Supplementary Note: Mutational variants of a nanobody against an MmcQ/YjbR family DNA-binding protein

A leucine set among acidic residues is the most distinctive feature of the site examined here. It lies on a helix of an MmcQ/YjbR family DNA-binding protein from the Terrabacteria group, and the binder is a nanobody (VHH). All structures and binding effects reported below were computed; none was measured.

Target sequence: MSPSDRPSSPAVWARLRAICEALPGTTHKISHGELAWSVGEGRKARQFATTWDHHHDDRNGVLFAAPPGAQEQLVAGTPDHYFRPPYYGVRGWVGMYLDVADVDWDVVELHLGDAHQHTRG

Starting nanobody sequence: QVQLQESGGGLVQPGGSLRLSCAASGFTVSRAIMRWYRQAPGEEREFVAFIGSFSGRTNYADSVKGRFTISRDNGKNTLYLQMNSLKPEDTAVYFCVAQNIYGVRSWGQGTQVTVSS

Modelled complex:
């Protein structure tokens, strides 16, 4: 599958930013070429999501913090939409593909809100 | 454990109003996708209304837009469906449904709404 056969990346990123940055106390920065969202500022900031933009593959998505067991269940149940990211995956984070035709943005919002709340404590 | 209990159904004349409630336990309604579905005899369950997690964004089936309003009270952990301008074709059992982060849907037992003159 070539990049020209996938949904537009600029609109996808704009929608993702709107969701994350509406969550209370969210800050963002560029980290290793990806946009990262955290709860809090400075040394106290705790990351809950980051973009996956052609990182080690030609796929686009978002990585997010998740509660224990969620990674295993989502990846096993819906492998066309979810993956275990490298490095972040050791901490139980989940990747969700955003380059598929039928992204359910209400589900994306659920995951990002849950990740934010989970990380905020 | 997740439990959903609908109430507020009944018999009403065309043009009337009802307010359905769905009391939830075992989870927080604002951290789930909450929906209302309905099912008339001999038909499949039909989507009615949606309220999203965290942001509270709403959406409705075309057949109920402008007449029905979904809402929630996070303090009471309760989902509502305000139904105005009821029509005979709104006659159905109404179910509330919660969807968690795992994609698992939990269904209530339903409450009967009957619209007839």

Numbering runs sequentially along each chain as shown. The leucine is the target's Leu110, with Asp106, Glu109 and Asp114 close by in the sequence. A second, less charged patch is formed by the target's Pro67, Ala70 and Gln73. In the starting model, CDR1 and CDR2 of the nanobody covered the acidic helix, while CDR3 bridged the two areas through Ile101 and Tyr102. Each variant below was compared with the baseline, meaning the best design up to that point.

1. The first variant carried Phe50Tyr+Phe54Gln, both in CDR2. In the baseline, binder Phe50 packed against the target's Asp106, and binder Phe54 lay against the target's Gly113 and Asp114. The variant was expected to be a much weaker binder, and the baseline was kept. The model gave no reliable placement for either new side chain. Glutamine is polar and lacks the aromatic ring of phenylalanine, which may have cost packing at position 54, but the pair does not show which mutation mattered.

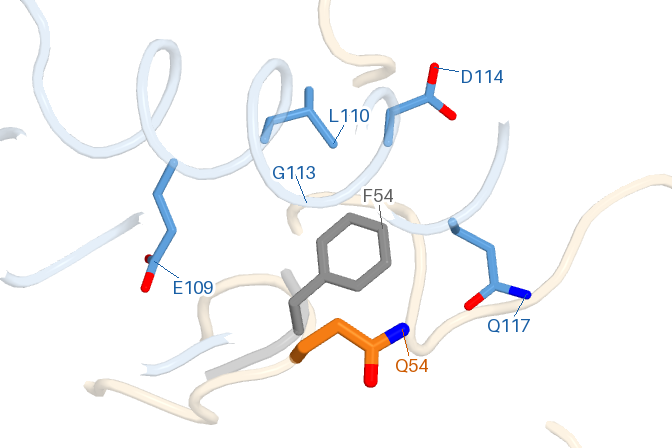
Close-up of Phe54Gln laid onto the earlier design's pose, with the old side chain in gray, the new one in orange and target residues Glu109, Leu110, Gly113, Asp114 and Gln117 in blue. Dashes in these pictures mark polar contacts in a single prediction; the text counts only contacts that most of the models share.

2. Ile101Thr+Tyr102Gln altered neighboring residues in CDR3. Binder Ile101 had packed on the target's Pro67, Leu110 and Asp114, and binder Tyr102 on the target's Ala70 and Gln73. Together the mutations were predicted to impair binding severely, so the baseline stayed as it was. Neither replacement could be placed with confidence. Both are more polar than the residues they replaced, a plausible handicap beside Pro67, Ala70 and Leu110, although their separate effects remain unknown.

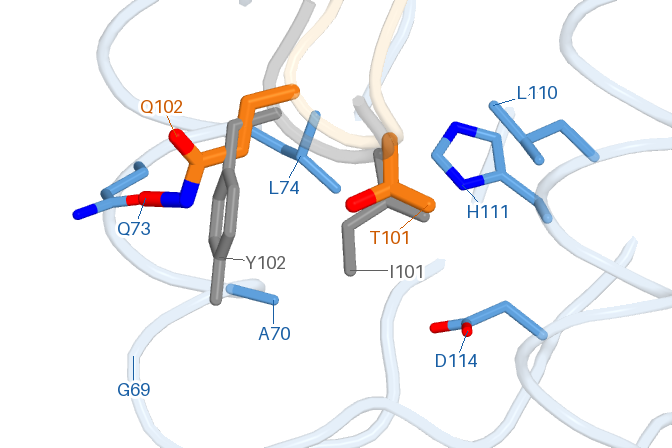
Close-up of Ile101Thr+Tyr102Gln with target residues Gly69, Ala70, Gln73, Leu74, Leu110, His111 and Asp114.

3. The next variant combined Ile33Tyr in CDR1 with Tyr102Trp in CDR3. Binder Ile33 had been in contact with the target's Asp106, Val107 and Leu110, while Tyr102 rested on the target's Ala70 and Gln73. The modelled interface deteriorated sharply, and the baseline was retained. No dependable pose emerged for either residue. Tyrosine is larger than isoleucine and may have been too bulky at position 33, but this pair alone cannot assign the loss.

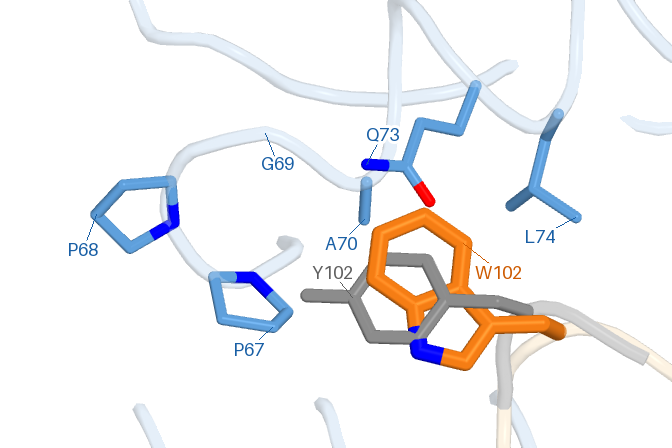
Close-up of Tyr102Trp with target residues Pro67, Pro68, Gly69, Ala70, Gln73 and Leu74.

4. Arg31Ile replaced a CDR1 arginine that had packed along the target's Gln117. Affinity was expected to be greatly reduced, and the baseline did not change. The new isoleucine had no trustworthy position in the model, so its contacts cannot be described. The likeliest reason is the loss of a positive charge near an acidic stretch of the target.

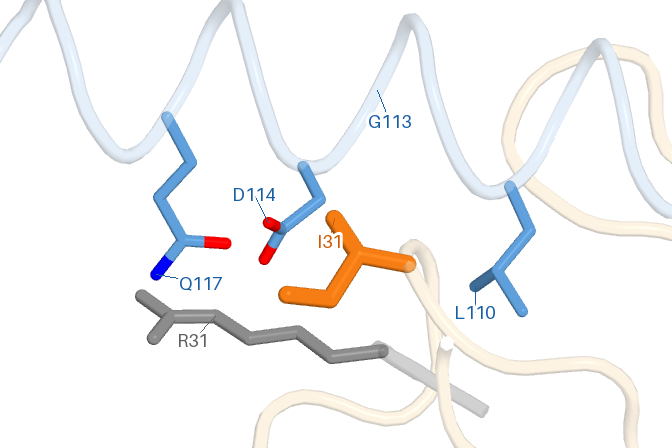
Close-up of Arg31Ile with target residues Leu110, Gly113, Asp114 and Gln117.

5. Ser55Thr was a conservative mutation in CDR2, where the serine had hydrogen-bonded to the target's Glu109. Predicted binding was essentially unchanged, and the existing baseline was kept. Thr55 made the same hydrogen bond. Both residues carry a hydroxyl group, which probably explains why the exchange was neutral.

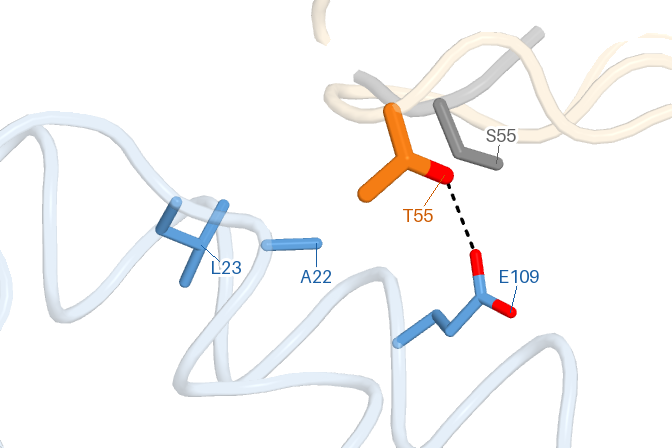
Close-up of Ser55Thr with target residues Ala22, Leu23 and Glu109.

6. Arg57Asp reversed a charge in CDR2. Binder Arg57 had formed a salt bridge with the target's Glu109, although it also sat near the like-charged Arg15 of the target. The variant was predicted to impair binding, and the baseline was left in place. Asp57 now faced Glu109 with the same negative charge, and repulsion between them is the probable cause. Binder Phe54 gained packing on the target's Leu110, which evidently did not compensate.

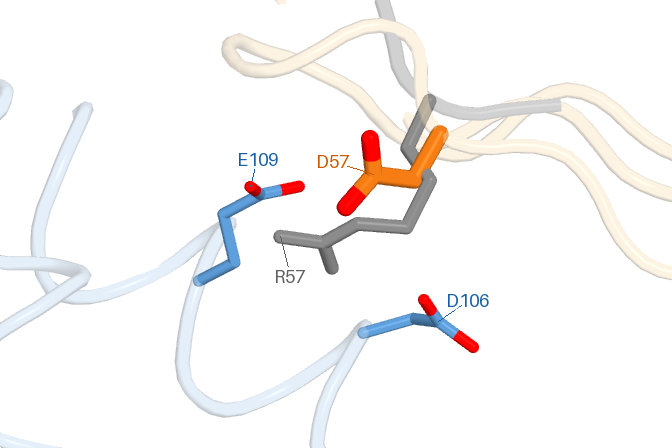
Close-up of Arg57Asp with target residues Asp106 and Glu109.

7. Ile101Val trimmed a CDR3 side chain that had packed on the target's Pro67, Leu110 and Asp114. This variant was expected to be a stronger binder, and it became the new baseline. Val101 kept its contacts with Pro67 and Asp114 but not with Leu110, while the neighboring Tyr102 of the binder gained packing on the target's Pro67 and Gly69. The smaller valine may have let Tyr102 settle more closely against the target.

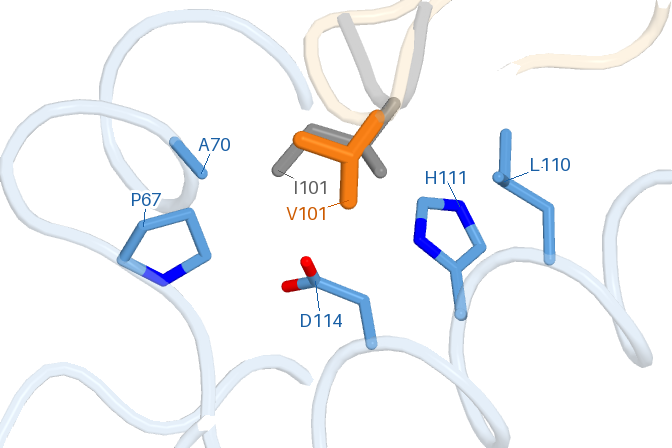
Close-up of Ile101Val with target residues Pro67, Ala70, Leu110, His111 and Asp114.

8. Ile33Val made a similar reduction in CDR1, at a residue touching the target's Asp106, Val107 and Leu110. The modelled interface improved, and the variant was carried forward as the baseline. Val33 preserved all of those contacts. Nearby, binder Arg35 gained a salt bridge with the target's Asp106, while binder Arg31 lost its packing on Gln117. The added charge pairing offers a reasonable explanation for the gain.

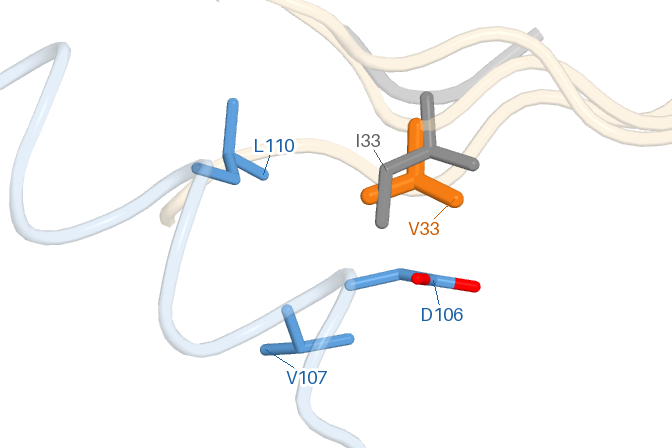
Close-up of Ile33Val with target residues Asp106, Val107 and Leu110.

9. Phe54Ile+Tyr102Trp changed CDR2 and CDR3 together. In the baseline, Phe54 packed on the target's Leu110, Gly113, Asp114 and Gln117; Tyr102 packed on Pro67, Gly69, Ala70 and Gln73 and hydrogen-bonded to the backbone of Pro68. Affinity was predicted to fall, and the baseline was not replaced. Ile54 shifted to the target's Leu23 and Glu109, with its backbone hydrogen-bonded to Glu109, as was the backbone of Ser55. Trp102 kept most of the tyrosine's contacts but not the one with Gln73, and Arg57 lost its salt bridge with Glu109. Isoleucine lacks an aromatic ring, which may explain the lost packing at position 54, though the mutations were not separated.

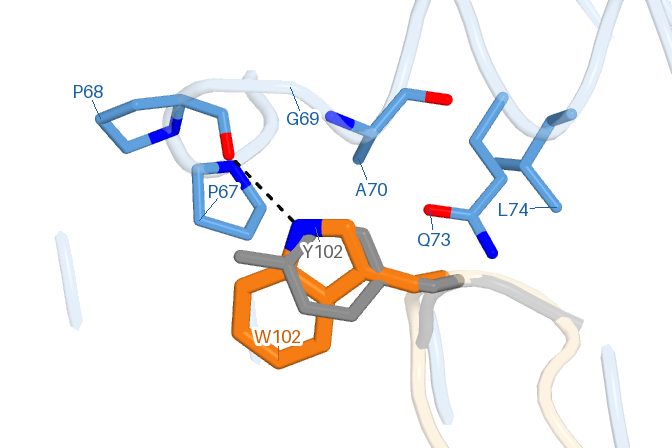
Close-up of Tyr102Trp with target residues Pro67, Pro68, Gly69, Ala70, Gln73 and Leu74.

10. Asn100Thr+Tyr102Trp paired two CDR3 mutations. Asn100 had only grazed the target's Leu110, whereas Tyr102 had the packing and hydrogen bond described for the previous variant. The pair was predicted to improve binding and became the baseline. Thr100 still made only slight contact with Leu110, and Trp102 retained every listed contact of the tyrosine. Binder Arg31 also gained packing on the target's His118. Tryptophan's larger aromatic surface may have helped, but the contacts do not settle how the benefit was shared.

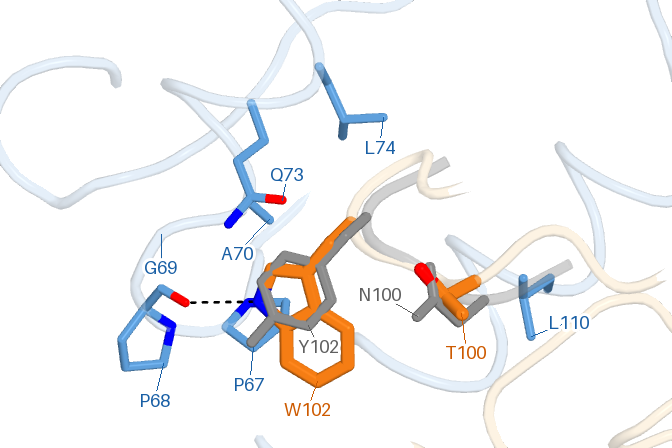
Close-up of Asn100Thr+Tyr102Trp with target residues Pro67, Pro68, Gly69, Ala70, Gln73, Leu74 and Leu110.

11. Gly103Glu introduced a side chain into CDR3 where glycine had made only marginal contact with the target's Leu74. The variant was expected to be a far weaker binder, leaving the baseline unchanged. Glu103 merely skimmed the target's Gln73. Elsewhere, binder Gln99 packed on Val107, Val101 on His111, and Arg105 formed a salt bridge with Asp104; in exchange, Arg31 lost its hydrogen bond to and packing on His118, and Val33 its contact with Val107. The added bulk probably disturbed the surrounding fit.

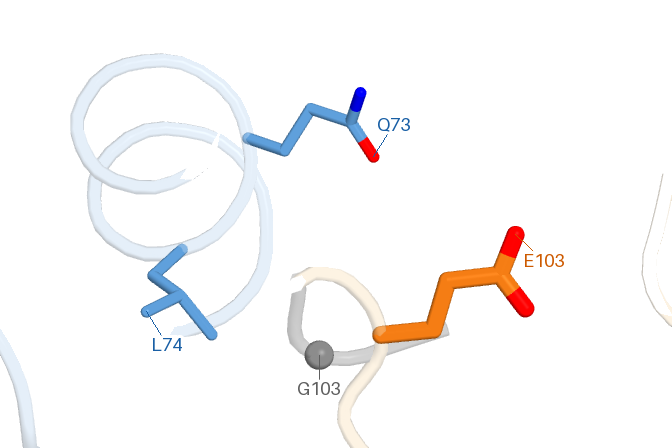
Close-up of Gly103Glu with target residues Gln73 and Leu74.

12. Phe54Leu+Ser55Trp altered adjacent CDR2 positions. Phe54 had packed on the target's Leu110, Gly113, Asp114 and Gln117, and Ser55 had hydrogen-bonded to Glu109. Binding was predicted to weaken, so the baseline stood. Leu54 packed on the target's Leu23 and Gly113 instead, while Trp55 lay against Ala22 without the hydrogen bond to Glu109. Losses at both positions could have contributed, and the variant does not apportion them.

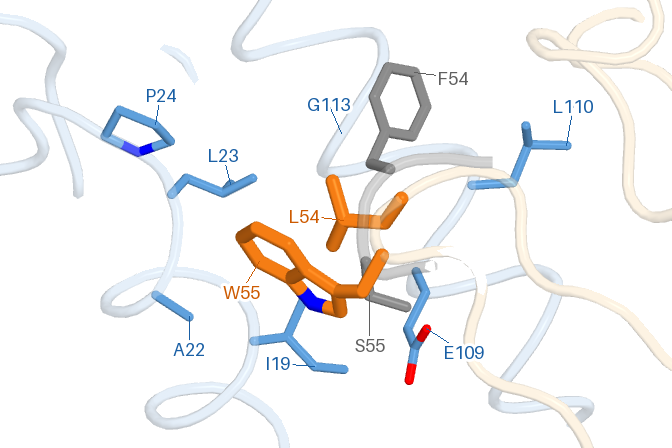
Close-up of Phe54Leu+Ser55Trp with target residues Ile19, Ala22, Leu23, Pro24, Glu109, Leu110 and Gly113.

13. Val33Tyr placed an aromatic residue in CDR1 where valine had packed on the target's Asp106, Val107 and Leu110. The modelled interface deteriorated markedly, and the baseline was preserved. The tyrosine could not be positioned reliably. With no accompanying mutation, the predicted loss belongs to this change, and excess size is a likely reason.

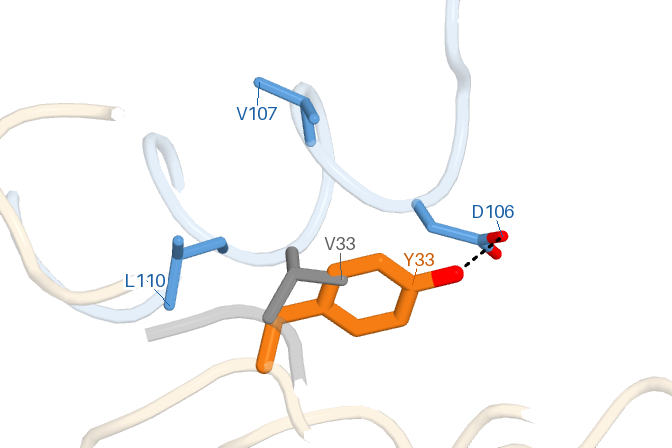
Close-up of Val33Tyr with target residues Asp106, Val107 and Leu110.

14. Ser53Arg put a long, charged side chain in CDR2 in place of a serine that had only brushed the target's Leu110. Despite the acidic surroundings, affinity was expected to drop steeply, and the baseline was maintained. Arg53 did form a salt bridge with the target's Asp114 and a hydrogen bond to Gln117. However, Arg31 lost its hydrogen bond to and packing on His118, and Phe54 exchanged packing on Gln117 for packing on Leu23. The large side chain probably displaced contacts worth more than those it made.

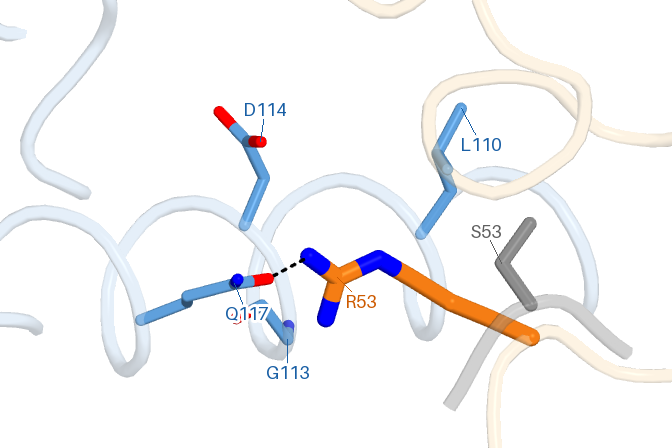
Close-up of Ser53Arg with target residues Leu110, Gly113, Asp114 and Gln117.

15. Arg31Tyr returned to CDR1, where the arginine now formed a salt bridge with the target's Asp114 and both hydrogen-bonded to and packed on His118. The variant was expected to be a weaker binder, and the baseline remained in force. Tyr31 hydrogen-bonded to and packed on the target's Gln117, while Phe54 lost its own packing there. Neutral tyrosine cannot replace the salt bridge to Asp114, which probably accounts for the decline.

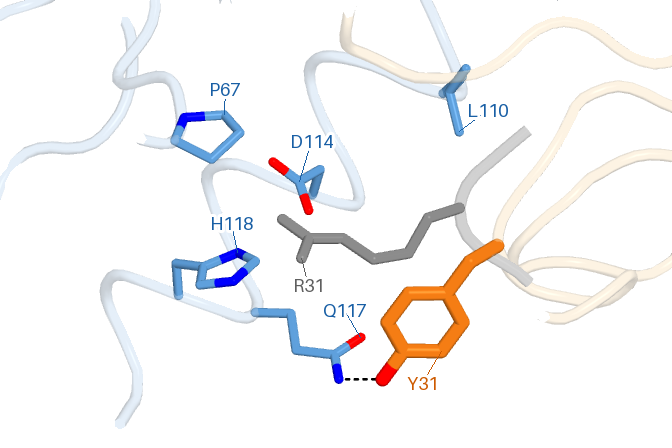
Close-up of Arg31Tyr with target residues Pro67, Leu110, Asp114, Gln117 and His118.

16. Gly103Phe tested a neutral aromatic residue at the CDR3 glycine that lightly touched the target's Leu74. It was predicted to impair binding heavily, and the baseline was again kept. Phe103 found no lasting contact with the target. Gln99 gained packing on Val107 and Val101 on His111, but Arg31 lost His118 and Val33 lost Val107, much as with glutamate. Since an uncharged residue also failed in the model, bulk seems a likelier cause than charge.

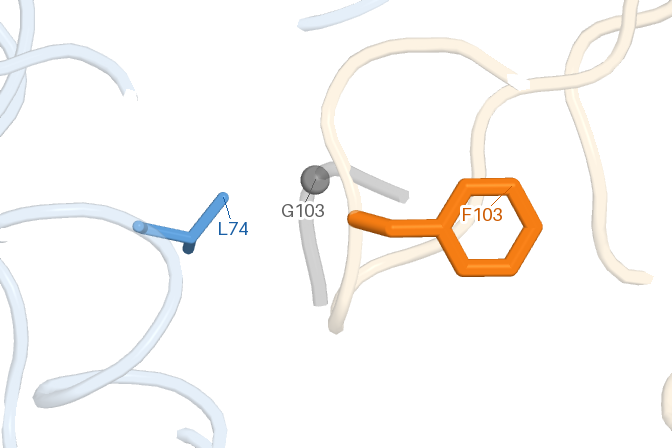
Close-up of Gly103Phe with target residue Leu74.

17. Val101Ala+Gly103Gln changed two CDR3 positions. Val101 had packed on the target's Leu110 and Asp114, and Gly103 had made slight contact with Leu74. Binding was predicted to be much weaker, so the baseline was not displaced. Ala101 packed on Pro67 and Asp114 but no longer on Leu110, and Gln103 only grazed Gln73 and Leu74. Gln99 gained a hydrogen bond to the target's Tyr82 and packing on Val107. Arg31 exchanged its His118 contacts for a hydrogen bond to Gln117, from which Phe54 withdrew. A side chain at position 103 may again have been disruptive, but alanine's smaller surface could also have contributed.

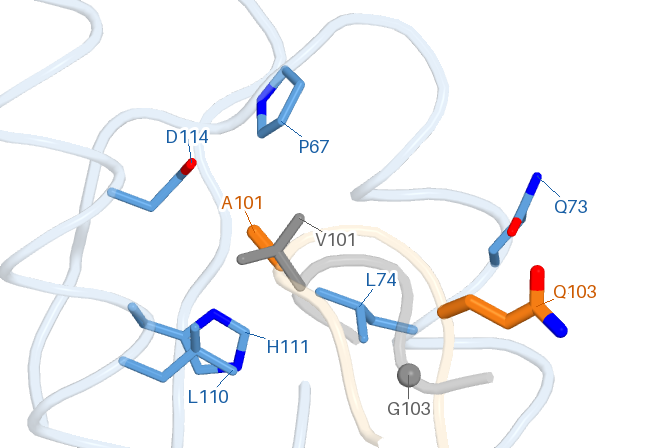
Close-up of Val101Ala+Gly103Gln with target residues Pro67, Gln73, Leu74, Leu110, His111 and Asp114.

The best design overall was therefore the variant from paragraph 10, which combined Ile33Val, Asn100Thr, Ile101Val and Tyr102Trp. It was predicted to bind far more strongly than the starting nanobody.

Final nanobody sequence: QVQLQESGGGLVQPGGSLRLSCAASGFTVSRAVMRWYRQAPGEEREFVAFIGSFSGRTNYADSVKGRFTISRDNGKNTLYLQMNSLKPEDTAVYFCVAQTVWGVRSWGQGTQVTVSS

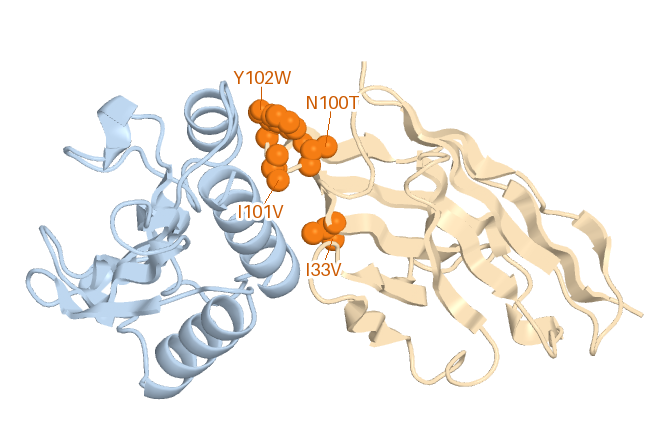
The whole final complex, with the target in pale blue, the binder in pale orange and the side chains that differ from the start shown as orange spheres.

What this target wants from a binder, according to the predictions, is positive charge around its acidic helix and closely fitted nonpolar or aromatic side chains between the charges. Binder Arg31, Arg35 and Arg57 supply the charge, pairing with Asp114, with Asp104 and Asp106, and with Asp106 and Glu109, respectively. Replacing Arg31 with isoleucine or tyrosine was unfavorable, as was reversing the charge at position 57; Arg35 was never varied. More positive charge is not automatically better, because arginine at position 53 was strongly disfavored despite its new salt bridge.

Position 33 favors a compact aliphatic residue, with valine preferred to isoleucine and tyrosine strongly disfavored. Valine was also preferred to isoleucine at position 101; threonine and alanine appeared there only in unfavorable pairs. At position 102, a large aromatic residue suits the patch around Pro67 and Ala70. Tryptophan belonged to the favored pair with Thr100, but its own contribution was not isolated.

Phe54 appears valuable for its broad packing around Leu110, yet glutamine, isoleucine and leucine were each tested alongside another mutation, so that preference is provisional. Phe50 packs on Asp106, but its role was not tested separately. Position 55 favors a small hydroxyl-bearing residue that can hydrogen-bond to Glu109, and serine and threonine served equally well. Position 103 is best left as glycine: glutamate and phenylalanine were each strongly unfavorable alone, and glutamine was so in a pair. The predictions therefore favor avoiding negative charge opposite Glu109, bulk at positions 33, 53 and 103, and new contacts gained at the expense of Arg31 or Phe54.